Mutating a nanobody against an Acidobacteriota toxin

The target is a toxin from Acidobacteriota, or possibly one domain of it. The site lies across several strands and their neighboring loops, with part of a helix alongside. All structures and binding effects described here are computed predictions, not measurements.

Target sequence: MANSYKITEFAVSDLKEIWEYIAEFNSESASRTINELTEKFHLLANNPMLGRTEHDYIIGLRSFPYKKYVIYYFPTENGVEIYRVFHGARNIEDSFEDYFEGLKS

Starting nanobody: QVQLQESGGGLVQPGGSLRLSCAASGSSIKDYIVGWYRQAPGKQREPVAISTSAGTAYYAEPVKGRFTISRDNAQNKVYLQMNSLKPEDTAVYYCWLPDLGFGKSSWGQGTQVTVSS

Residues are numbered sequentially along each chain, not by an antibody scheme. Every mutation is in the binder, whose recognition loops are CDR1, CDR2 and CDR3. Each mutant is made from, and compared with, the best design so far, called the parent sequence.

Y58H replaces a CDR2 tyrosine that lies against target Ile59, Gly60 and Phe74 and hydrogen-bonds to the backbone of target Pro75. The predicted effect on binding is neutral, and the parent sequence stays. Histidine gives up Phe74 but keeps the other contacts, including the hydrogen bond, which suggests that a smaller polar ring can do much the same job.

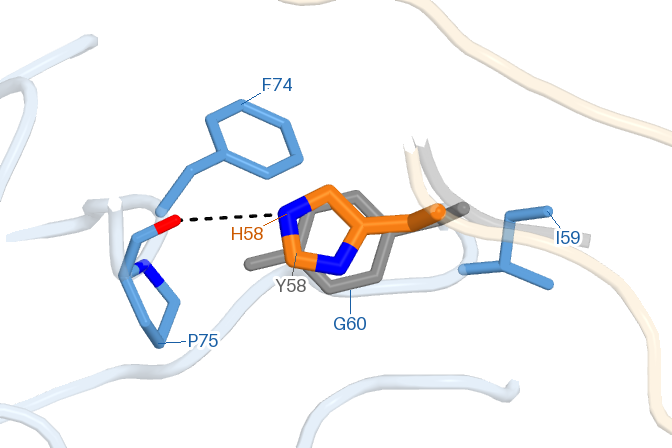
Y58H, with the old side chain in gray, the new one in orange, and target Ile59, Gly60, Phe74 and Pro75 in blue. Here and below, any dashes link polar atoms that lie close in one sampled model; the text follows the consensus of the predictions, so the two can differ.

A54L enlarges a CDR2 alanine whose backbone hydrogen-bonds to target Glu81. By the calculation, A54L appears to boost binding, and it is carried forward. Leucine rests against target Lys6, Thr8 and Glu81, probably covering nonpolar parts of these polar side chains. The pose also shifts: binder Ser53 loses its hydrogen bonds to target Glu81, while binder Asp99 gains one to target Tyr83, so the benefit may not be purely local.

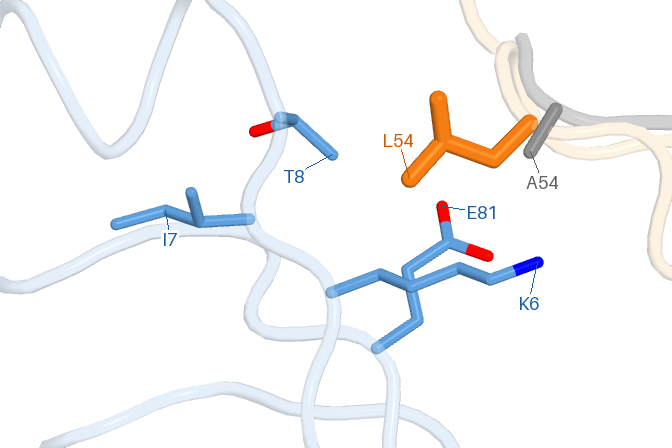
A54L beside target Lys6, Ile7, Thr8 and Glu81, with the old binder overlaid on the new pose.

F102R puts a positive charge in place of a CDR3 phenylalanine that touches target Tyr57. Taken alone, this mutant is predicted to bind about as tightly as the parent sequence, and it is not kept. In a shifted pose, the arginine sits near the likewise positive target Arg84, while binder Leu100 gains contacts with target Tyr83, Arg84 and Phe86. Gains and penalties may cancel.

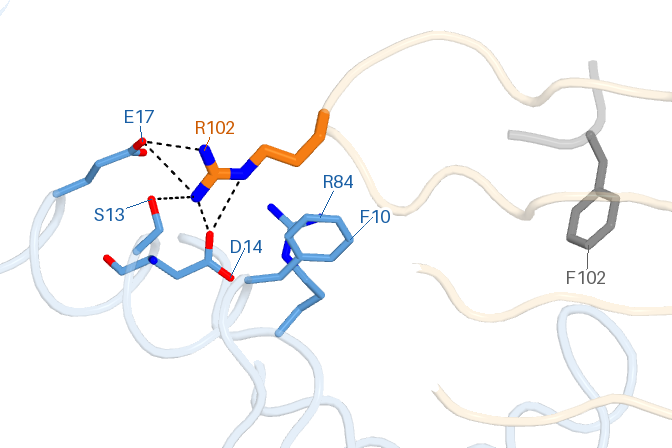
F102R with target Phe10, Asp14, Glu17 and Arg84, the old binder overlaid on the new pose.

P98L exchanges a CDR3 proline resting on target Ile58 for a more flexible residue. In the model it appears detrimental to binding, so proline stays. Leucine still reaches Ile58, but the pose moves and binder Asp99 loses its contact with target Phe10 and its hydrogen bond to target Tyr83. Proline's constrained backbone may help shape the loop.

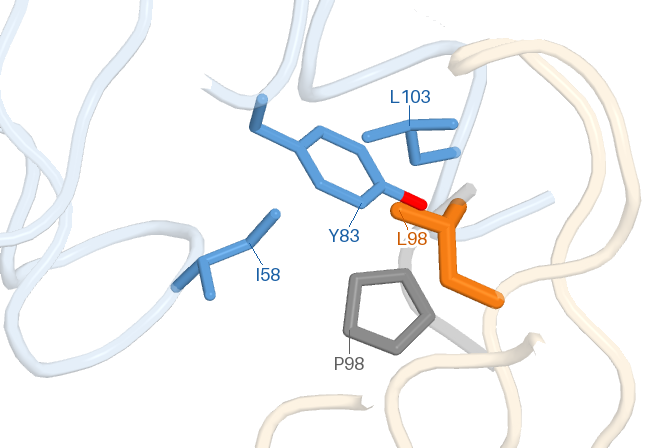
P98L with target Ile58, Tyr83 and Leu103.

T56H alters a CDR2 threonine that only grazes target Thr76 and Glu81. If it is introduced, the predicted verdict for binding is no change, and the parent sequence stands. Histidine settles against Thr76 and hydrogen-bonds to Glu81. A new polar contact may only repay the cost of displacing water from its partners.

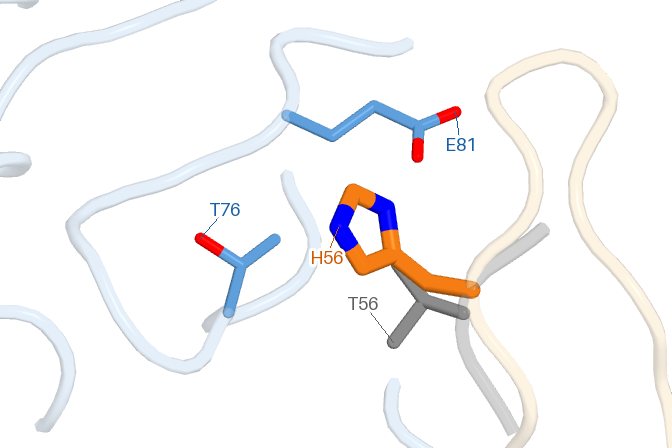
T56H with target Thr76 and Glu81.

Y32L removes a CDR1 aromatic ring that leans on target Phe10. Adding it to the binder is expected to weaken binding, and it is dropped. Leucine still touches Phe10, but binder Asp99 loses its contacts with target Phe10 and Tyr83. The tyrosine may therefore help position CDR3.

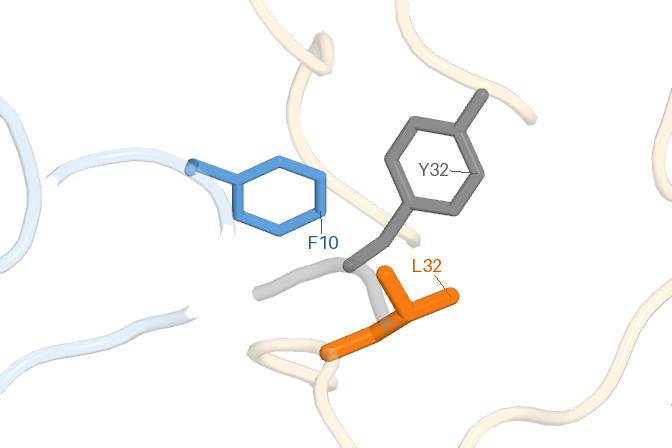
Y32L with target Phe10.

S53I places a branched hydrophobic side chain in CDR2, where serine makes only glancing contact with target Thr8 and Glu81. The computed effect is favorable for binding, and S53I joins A54L in the parent sequence. Isoleucine fits against target Thr8, Phe10 and Tyr83, and the backbone of binder Leu54 gains a hydrogen bond to target Glu81. The likely benefit is burial of aromatic surface that serine leaves uncovered.

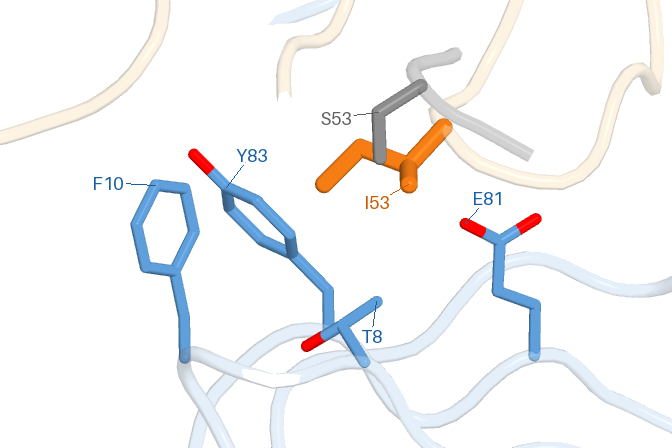
S53I with target Thr8, Phe10, Glu81 and Tyr83.

Y58W puts a larger ring in place of the CDR2 tyrosine that contacts target Ile59, Gly60 and Phe74 and bonds to the target's Pro75 backbone. According to the prediction, it compromises binding, so tyrosine remains. Tryptophan touches Ile59, Gly60 and Pro75 but loses both Phe74 and the hydrogen bond. Histidine also loses Phe74, without apparent cost, so the missing bond or the added bulk is the likelier cause.

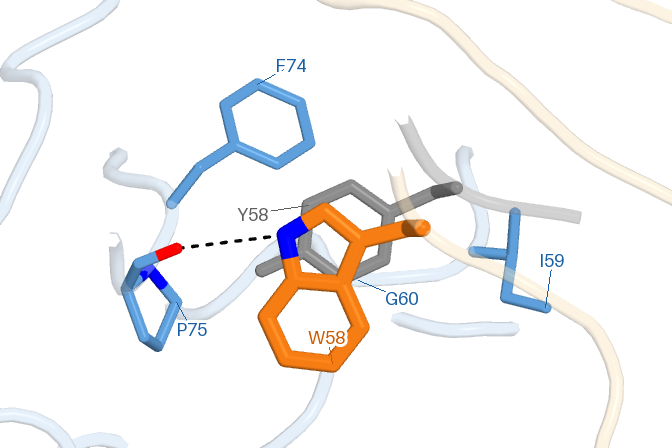
Y58W with target Ile59, Gly60, Phe74 and Pro75.

L100P restricts the CDR3 backbone at a leucine that just brushes target Ser95. On its own, the mutation is predicted to give tighter binding than the parent sequence, and it is retained alongside A54L and S53I. Proline meets target Phe10, and its backbone hydrogen-bonds to target Arg84. Binder Ile50 and Trp96 also gain contact with target Ile59 and Ile58, respectively. Although some other contacts disappear, proline may hold the loop in a shape that suits the site.

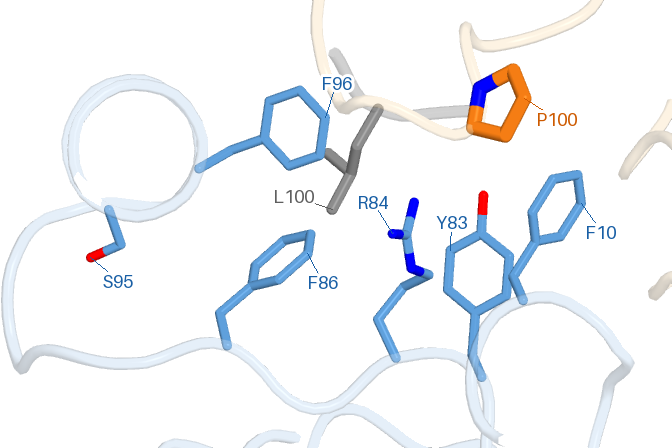
L100P with target Phe10, Tyr83, Arg84, Phe86 and Ser95.

P98W brings a large aromatic side chain to the CDR3 position where proline contacts target Ile58. It appears harmful to modelled binding and is set aside. Tryptophan reaches target Ile58, Phe96 and Tyr99 and hydrogen-bonds to target Tyr83, but binder Ile53, Trp96 and Phe102 lose interactions. Since leucine also fares worse here, proline's geometry seems to matter more than extra surface.

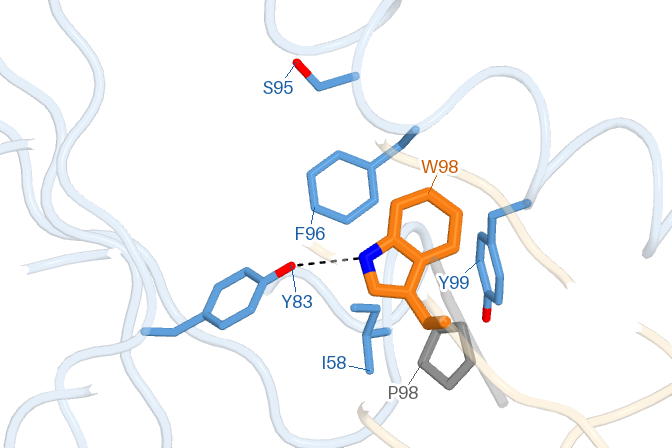
P98W with target Ile58, Tyr83, Phe96 and Tyr99.

S105E adds a negative charge at a CDR3 serine with no lasting target contact in the parent sequence. With this mutation, the computed verdict is impaired binding, and serine stays. Glutamate finds no steady partner either, so the contacts do not explain the result.

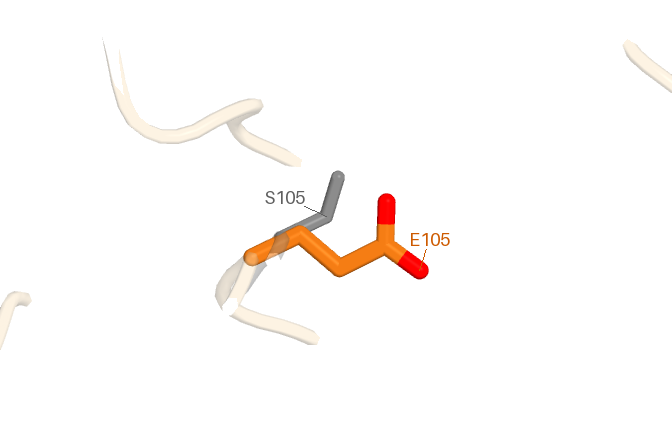
S105E, with no target residue close enough to be drawn.

D99N removes the charge, while keeping the approximate shape, of a CDR3 aspartate that now only skims target Tyr83. Making this change is expected to leave binding much weaker, and it is rejected. Asparagine skims Tyr83 just as lightly, and binder Trp96 loses contact with target Ile58. That hardly accounts for so large an effect, though the carboxylate might support the loop's conformation.

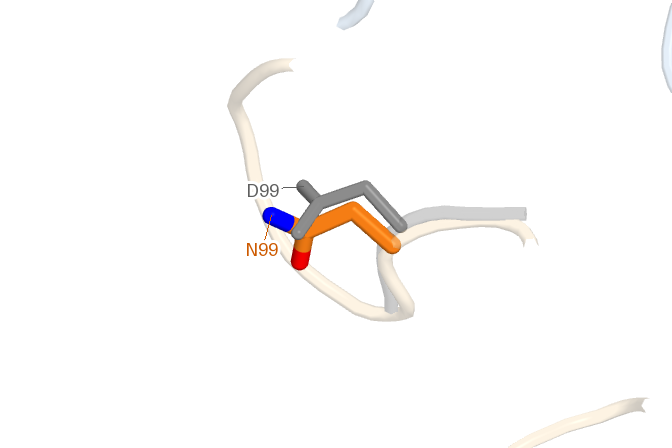
D99N, with no target residue near enough to show.

G101F adds a ring to a CDR3 glycine in marginal contact with target Arg84. The predicted effect is unfavorable for binding, so glycine is kept. Phenylalanine lies against target Arg84, Phe86 and Ser95, but binder Pro100 leaves target Phe10 and binder Trp96 leaves target Ile58. The loop may need glycine's small size or backbone freedom next to the proline.

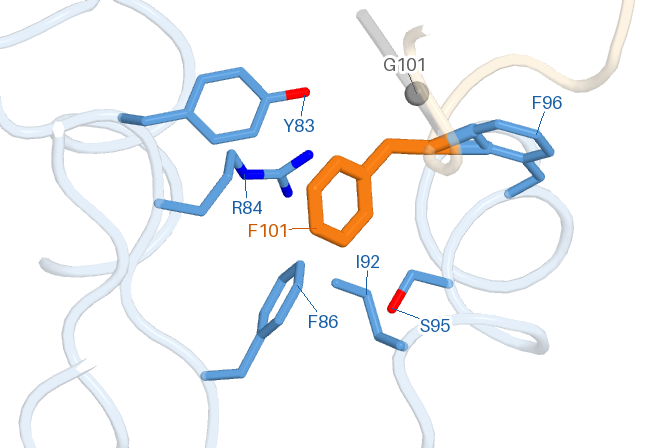
G101F with target Tyr83, Arg84, Phe86 and Ser95.

F102I substitutes a branched aliphatic side chain for the CDR3 phenylalanine, which by now sits among target Tyr72, Tyr83 and Phe86. In the calculation it appears to compromise binding, and it is not adopted. Isoleucine holds no stable target contact, suggesting that this aromatic patch needs the ring's reach and flat face. The neutral result with arginine comes from an earlier parent sequence, in which the phenylalanine lies elsewhere.

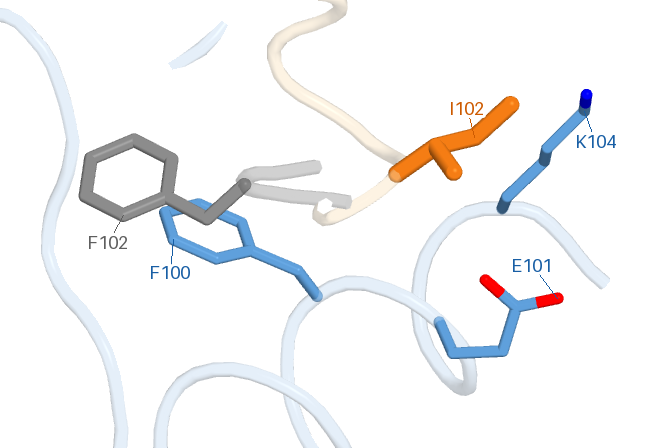
F102I with target Phe100, Glu101 and Lys104, the old binder overlaid on the new pose.

G55E gives an acidic side chain to a CDR2 glycine at the fringe of target Glu81. Considered alone, the mutant may well bind as tightly as the parent sequence in the model, and it is not carried forward. Glutamate remains just as peripheral, perhaps keeping its charge out in solvent.

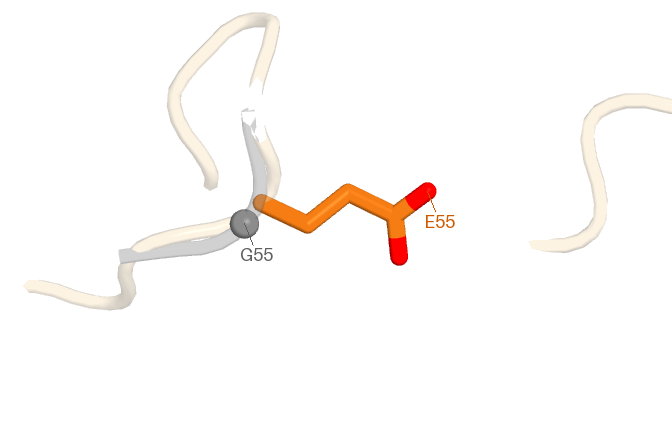
G55E, with no target residue close enough to be drawn.

P100W replaces the CDR3 proline that touches target Phe10 and bonds through its backbone to target Arg84. It appears detrimental to predicted binding, so proline stays. Tryptophan spreads over target Tyr83, Arg84, Phe86, Ile92, Ser95 and Phe96, but the Phe10 contact and the hydrogen bond disappear, and binder Ile50, Trp96 and Phe102 lose packing. Proline outperforms both leucine and tryptophan, which points to loop shape rather than size.

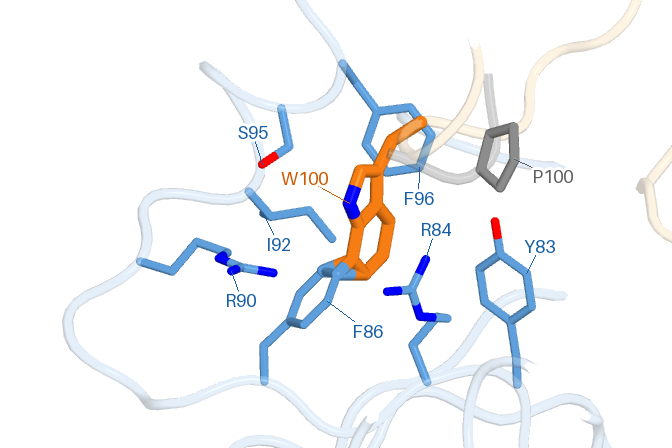
P100W with target Tyr83, Arg84, Phe86, Ile92 and Phe96, the old binder overlaid on the new pose.

T52L swaps in a nonpolar side chain for a CDR2 threonine that rests on target Phe74 and hydrogen-bonds to target Glu81. If it is introduced, the predicted verdict is a large impairment of binding, and threonine is retained. Leucine touches both residues but cannot make that bond, and the backbone bonds from binder Ile53 and Leu54 to Glu81 vanish too. The small hydroxyl-bearing side chain probably organizes this whole network around the carboxylate.

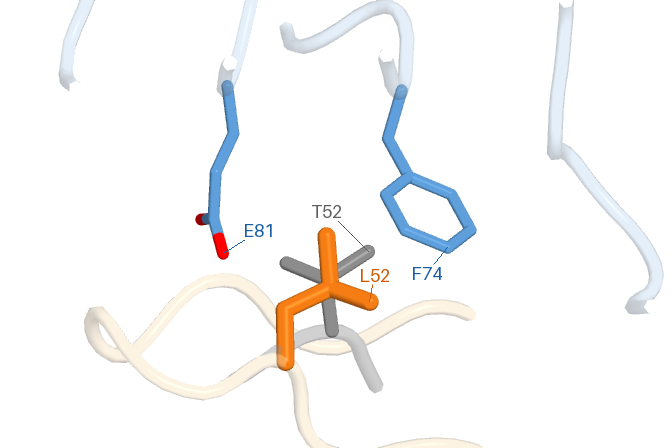
T52L with target Phe74 and Glu81.

The best design overall is S53I+A54L+L100P. It is predicted to bind far better than the starting nanobody, with moderate confidence in the modelled interface.

Final sequence: QVQLQESGGGLVQPGGSLRLSCAASGSSIKDYIVGWYRQAPGKQREPVAISTILGTAYYAEPVKGRFTISRDNAQNKVYLQMNSLKPEDTAVYYCWLPDPGFGKSSWGQGTQVTVSS

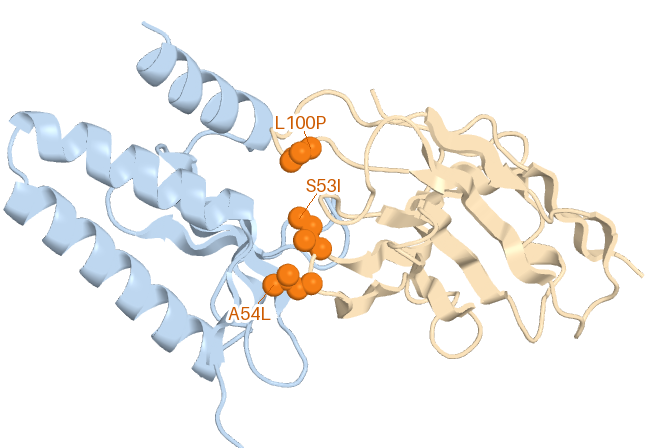
The whole final complex, with the target pale blue, the binder pale orange and the side chains of S53I+A54L+L100P as orange spheres.

The predictions favor a binder whose CDR2 surrounds target Glu81 with hydrogen bonds, from the Thr52 side chain and the backbone at positions 53 and 54. Hydrophobic side chains suit those latter positions, with binder Ile53 covering target Thr8, Phe10 and Tyr83, and binder Leu54 lying against target Lys6. Binder position 58 does best with a ring that can hydrogen-bond to the target's Pro75 backbone, and position 32 prefers tyrosine to leucine.

In CDR3, the predictions favor prolines at 98 and 100, aspartate at 99, glycine at 101, and phenylalanine at 102 against the target's aromatic patch. They argue against replacing binder Thr52 with a larger nonpolar residue, neutralizing binder Asp99, placing glutamate at binder position 105, or crowding loop positions 98, 100 and 101 with bulky side chains, whose new contacts come at the expense of existing ones.